Biochemist: The target is a YdhG-like domain-containing protein from Brochothrix, possibly just one domain of it: MLIMQTEKPKDVAEYISNQAEVARPLLEAIRALIQEAVPEAEETISWNAPFYKHHGMLAGFAAYKQHIRFGVVGSEIDSVIREKLTERGYNVLERGLQIKFDQEIPMVELTQILQTKAQDNEKKQKNKK

The starting design is a helical minibinder of 72 residues: MSERKRRFLEAVERFLGVPADDLYEIDDPDALYERLLERVKDRSPETIRRIAVAFRFMIFGDADEAIAELEQ

Modelled complex:
């Protein structure tokens, strides 16, 4: 097993390059999906993993030994989307999902989750005053 | 303060063997993480890594996962 690097990666590209080869294509696909869904999102490394901000905290992802985790911050996944993902065989968590290395990325559902969160962030920021 | 944050910090106290006192008062996740890393800067790289992983579970996942990371 590849020994995980303990140092904070400089950027998302470095993070992905340090992960197991089997995970890298999925990590690149999730990165591209986020950039396409929310083009103005700020890409960074927070808490030693890829993290995105858009008028506040948006989303993040990370690789683990047997899966990739994608999550949104501070919001629950809509019940209709949760049902669709569950029926397709994804393990859906309170604020995200696990994607096994042999699963496809649920592009439509993740795009909907990201765009909803981005819009909510924009609305909350404008309504603070 | 959220229940998941409280449960996380209680697990951090057990893991590090010291009180988390002022960490309970920090609402901003970025500020909480920065203060937590400062608290553990002299600990082993493995301890720092486990704190980072557990913190991500607290934010994106389930509090039980965060606690399990610190208790293994």

Where does it sit?

Structural biologist: Against the target's strands and neighboring loops, which present aromatic W47, F51 and Y64 alongside basic K53, R69 and R95. The binder's third helix supplies most contacts, helped by the second. Every structure and binding outcome here is computed, with nothing measured.

Biochemist: Each mutant is compared with the template, the best design so far. What about Y to V at position 33, A to G at 52 and F to Y at 60?

Structural biologist: The mutant ranks worse and cannot be placed reliably. Binder Y33 and A52 originally lie by target W47, and binder F60 against target F51 and the G71 to V73 strand. Lost packing, a looser helix or an awkward hydroxyl could each contribute.

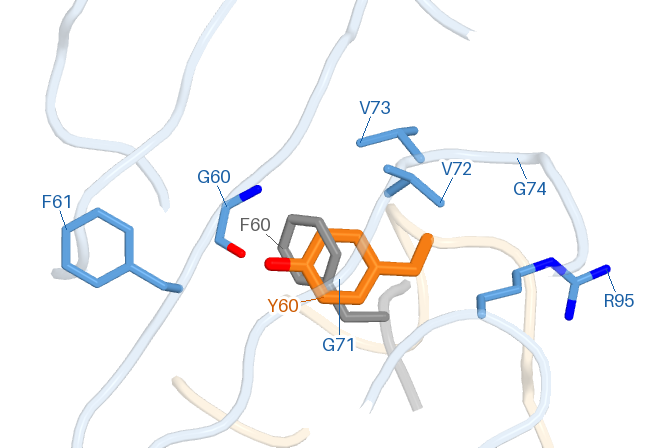
F to Y at position 60 near target G60, F61 and V73, with the old side chain gray, the new orange and target residues blue. These views use one predicted model apiece and draw its polar contacts as dashes; the text follows the consensus of the predictions, so the two can differ.

Biochemist: And F to N at position 57, in helix three?

Structural biologist: That is predicted to be roughly neutral, though the pose is uncertain. The ring it removes lies against target Y64 and R69 and perhaps contributes little. The template stays.

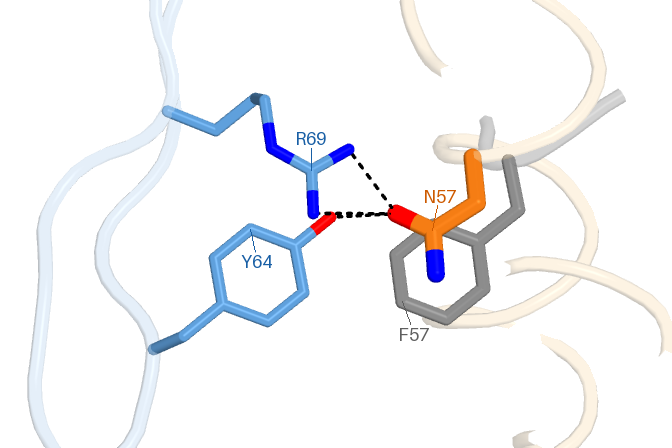
F to N at position 57, with target Y64 and R69.

Biochemist: What does I to A at position 59 do?

Structural biologist: Computed binding goes up, making this the template. Isoleucine touches target W47 and V73; alanine touches W47 and F51. The pose shifts, bringing binder R56 against target F51, so a smaller side chain may let helix three settle more favorably.

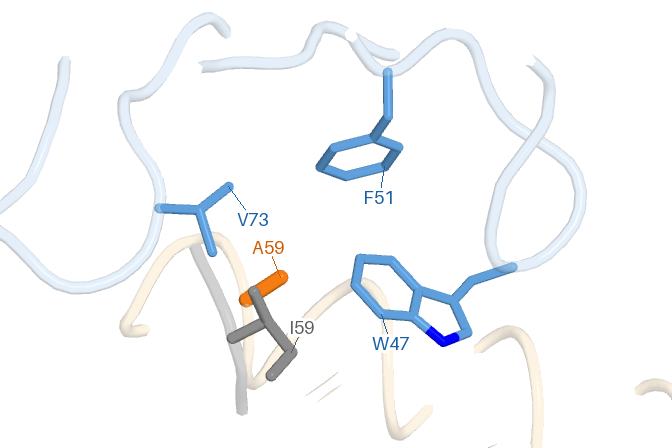
I to A at position 59, with target W47, F51 and V73.

Biochemist: How about D to W at position 30 with D to Y at 62?

Structural biologist: It ranks far worse, with no trustworthy pose. Binder D30 in helix two forms a salt bridge with target K53, and D62 in a loop forms one with target R69. Aromatics can make neither, but the two edits cannot be judged separately.

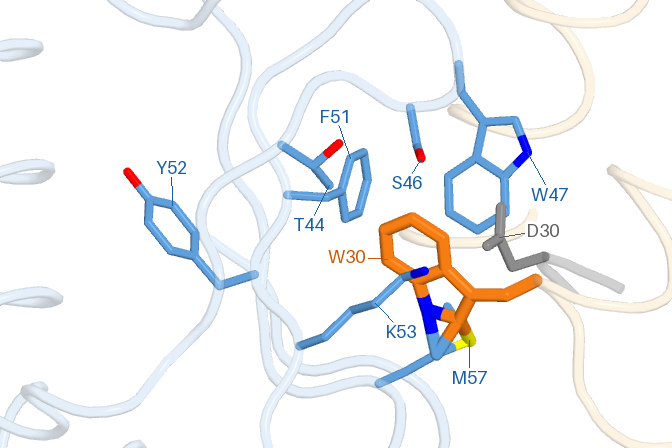
D to W at position 30, near target W47, K53 and M57.

Biochemist: And D to S at position 62 alone?

Structural biologist: That is expected to enhance affinity and is carried forward. Serine gives up the bridge to target R69 and touches target E94, while the backbones of binder G61 and A63 gain hydrogen bonds to target R95 and E94. A small neutral residue probably approaches acidic E94 more easily.

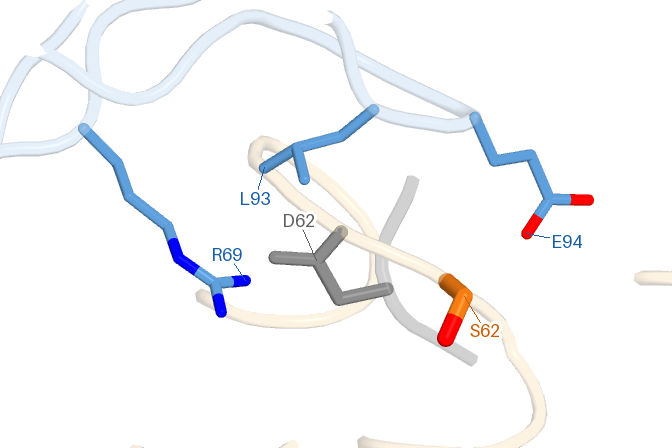
D to S at position 62, with target R69, L93 and E94.

Biochemist: What happens with F to M at position 60?

Structural biologist: It underperforms in silico. Methionine keeps the ring's contacts with target F51, G60 and F61 and adds G71, but loses A62 and R69. Both backbone hydrogen bonds just gained also disappear, which may explain the cost.

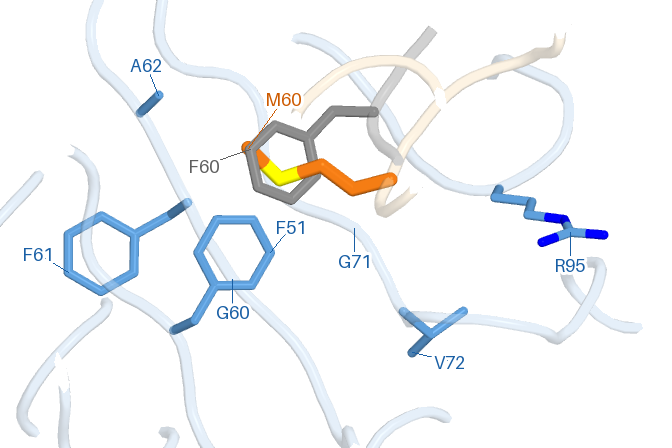
F to M at position 60, near target F51, G60, F61 and G71.

Biochemist: Suppose F to M at position 60 comes with F to E at 57?

Structural biologist: The pair outperforms the template in silico and replaces it. Binder F57 only grazes target Y64 and R69, whereas glutamate hydrogen-bonds to the tyrosine and forms a salt bridge with the arginine. Binder M60 now makes a backbone hydrogen bond with target G96. Since methionine alone ranks worse, glutamate makes the difference in this background, plausibly by complementing R69's charge.

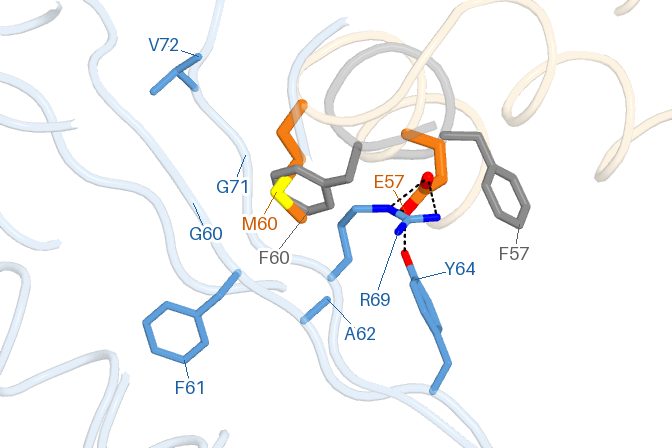
F to M at position 60 and F to E at 57, near target F61, Y64 and R69.

Biochemist: What about A to E at position 31, in helix two?

Structural biologist: It is predicted to be deleterious. Neither side chain makes a lasting contact with the target, so the interface offers no explanation.

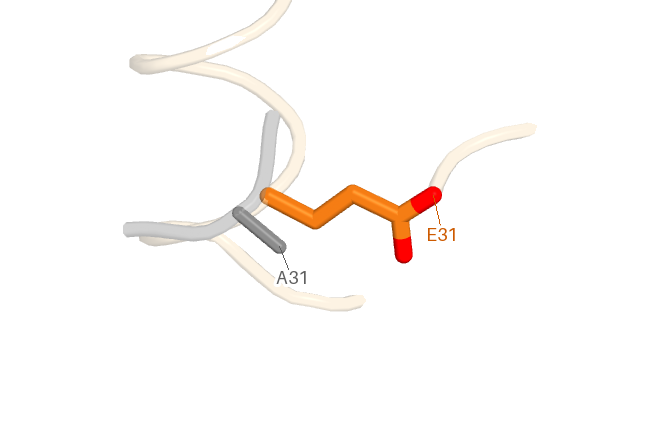
A to E at position 31, with no target residue close enough to draw.

Biochemist: And F to Y at position 55, in helix three?

Structural biologist: Computed binding goes down sharply. Both rings rest against target W47, while binder R56 picks up target A62 and Y64. The added hydroxyl may be poorly accommodated in a hydrophobic spot.

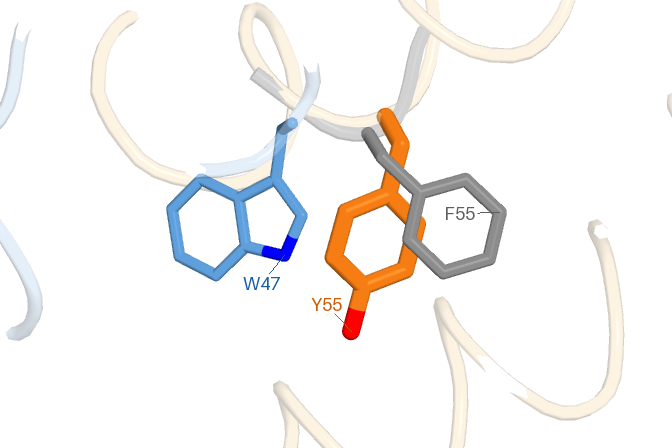
F to Y at position 55, with target W47.

Biochemist: How does A to V at position 59 fare?

Structural biologist: It ranks worse. Valine trades target F51 for V73, which isoleucine also touches there. Binder E57 loses its packing against target Y64, and binder M60 its hydrogen bond to G96, suggesting that the bulk displaces the helix.

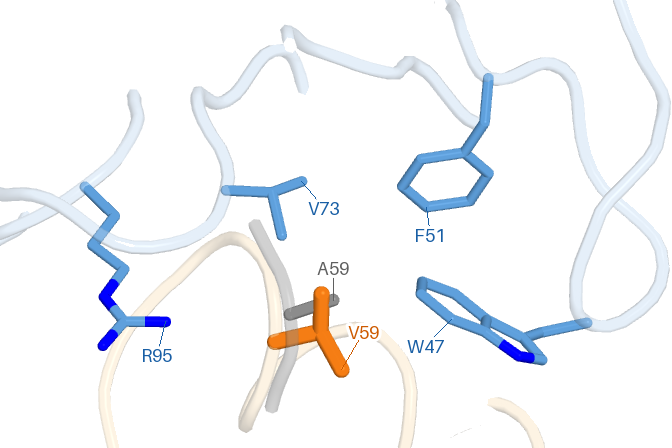
A to V at position 59, with target W47, F51, V73 and R95.

Biochemist: What of Y to F at position 33 with L to M at 37, both in helix two?

Structural biologist: Together they are expected to reduce affinity greatly. Binder F33 keeps target W47 and adds N48, while position 37 has no consistent target contact either way. Binder M60 loses its bond to target G96, but which edit is responsible is unclear.

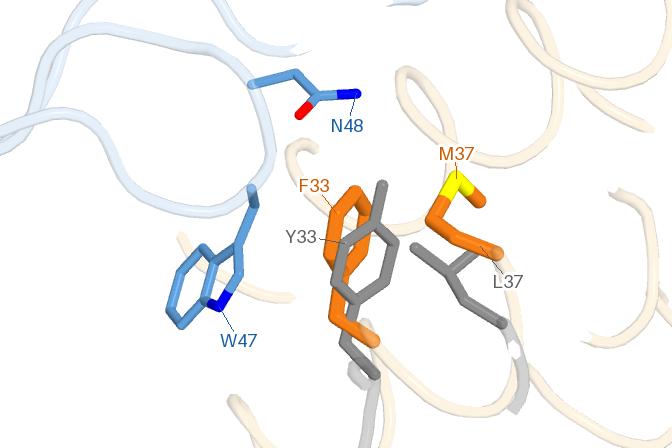
Y to F at position 33 and L to M at 37, with target W47 and N48.

Biochemist: And R to D at position 56?

Structural biologist: That is predicted to be strongly deleterious, and no dependable pose emerges. The arginine hydrogen-bonds to the backbone of target W47 and lies along W47, A49 and F51. Short, acidic aspartate presumably supplies neither the reach nor the hydrogen-bond donor.

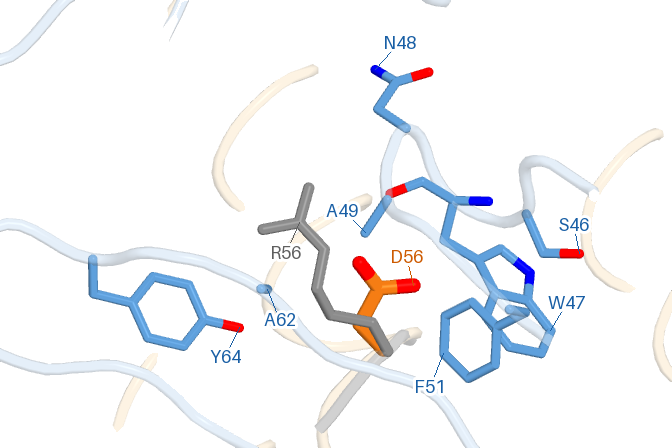
R to D at position 56, laid onto the template's pose near target W47, A49 and F51.

Biochemist: What does A to L at position 59 give?

Structural biologist: It underperforms badly in silico. Leucine keeps target W47 but loses F51. As with valine, binder E57's packing against target Y64 and binder M60's bond to G96 go, again suggesting crowding.

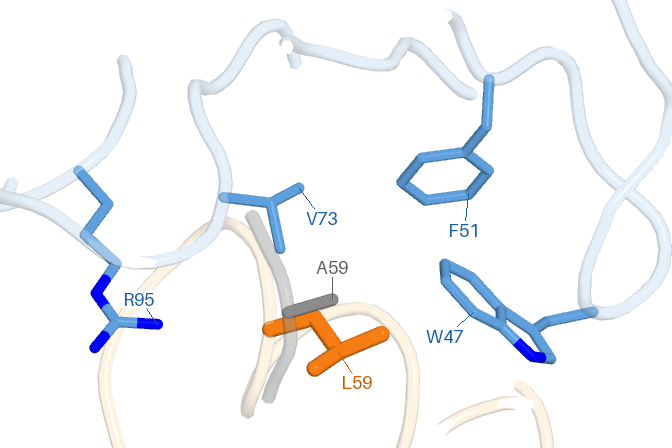
A to L at position 59, with target W47, F51, V73 and R95.

Biochemist: How about D to E at position 30, Y to F at 33 and E to R at 34?

Structural biologist: This mutant ranks better and becomes the template. Binder D30 only brushes target S46 and W47; the longer glutamate hydrogen-bonds to S46, leans against W47 and forms a salt bridge with K53. Position 33 still touches W47, and 34 stays without a regular target contact. Glutamate's reach is a plausible reason, but no edit is isolated.

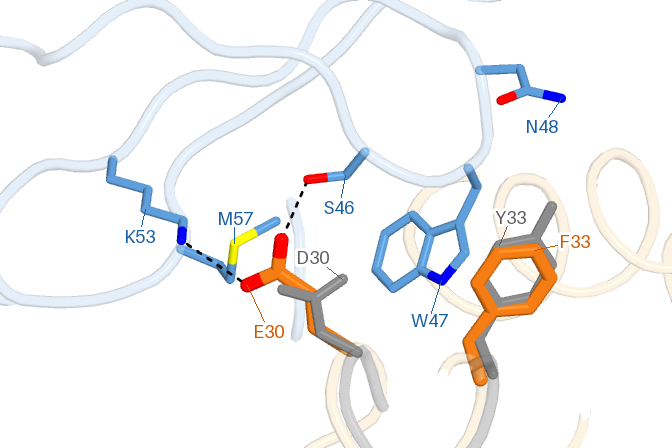
D to E at position 30 and Y to F at 33, near target S46, W47 and K53.

Biochemist: And A to V at position 59 on this template?

Structural biologist: Computed binding goes down steeply. Valine again adds target V73, while binder E30 loses its contacts with target S46 and W47. Extra bulk here seems to disturb even the neighboring helix.

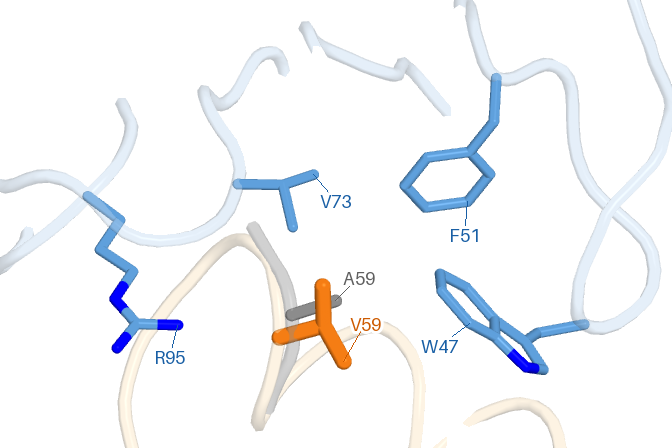
A to V at position 59, near target W47, F51, V73 and R95.

Biochemist: What about F to Y at position 55 in this background?

Structural biologist: It ranks far worse. Tyrosine still meets target W47, but binder P29 and E30 lose that residue, and binder R56 again bonds to target Y64. The hydroxyl may upset the arrangement around the tryptophan.

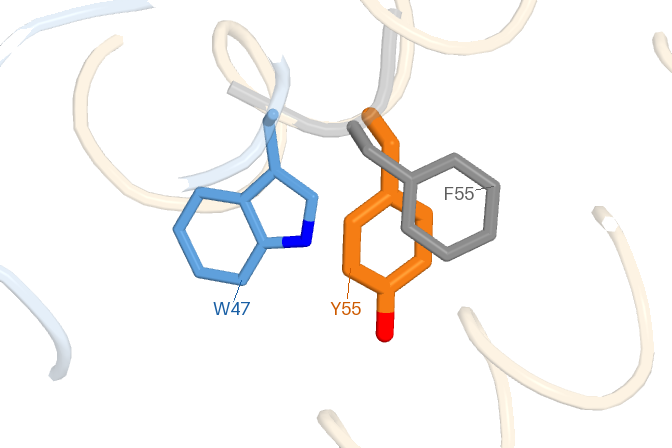
F to Y at position 55, beside target W47.

Biochemist: And E to R at position 65, in helix four?

Structural biologist: That is expected to reduce affinity. Both side chains touch target L93, but arginine brings positive charge close to target R69. Repulsion is a likely cause, and binder V53 and E57 also lose their packing against target Y64.

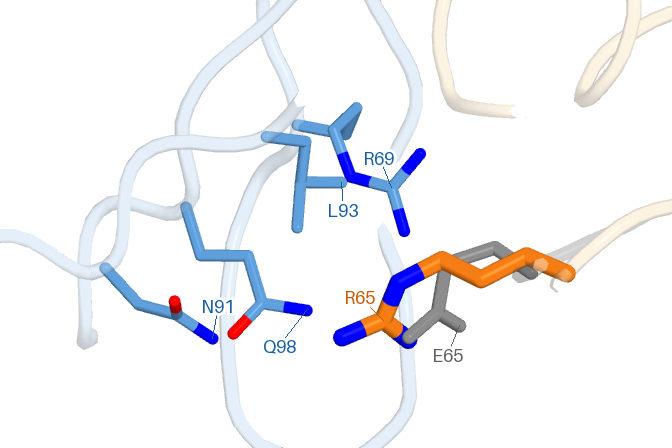
E to R at position 65, near target R69 and L93.

Biochemist: Which design comes out best overall?

Structural biologist: The template carrying E30, F33, R34, E57, A59, M60 and S62. It ranks far better than the start, with a confidently predicted interface: MSERKRRFLEAVERFLGVPADDLYEIDDPEALFRRLLERVKDRSPETIRRIAVAFREMAMGSADEAIAELEQ

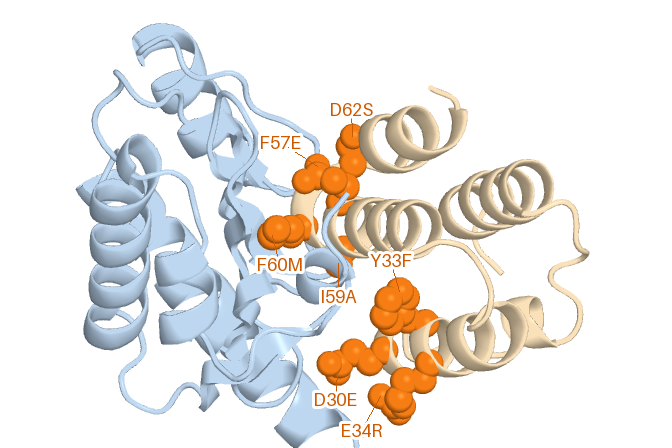
The final complex, with the target pale blue, the binder pale orange and side chains that differ from the start as orange spheres.

Biochemist: So what does this target want from a binder?

Structural biologist: The predictions favor close packing around target W47, with phenylalanine at binder position 55, a long hydrogen-bond donor such as arginine at 56, and small alanine at 59. They favor glutamate at binder 57, facing target Y64 and R69, and a small neutral residue at 62. Methionine at binder 60 covers target F51, G60 and F61, but is favored only alongside that glutamate. Glutamate at binder 30 reaches target S46 and K53, though its support comes only in combination with binder F33 and R34.

On the binder, the predictions argue against bulk at 59, a hydroxyl on the ring at 55, aspartate at 56, glutamate at 31 and positive charge at 65, next to target R69.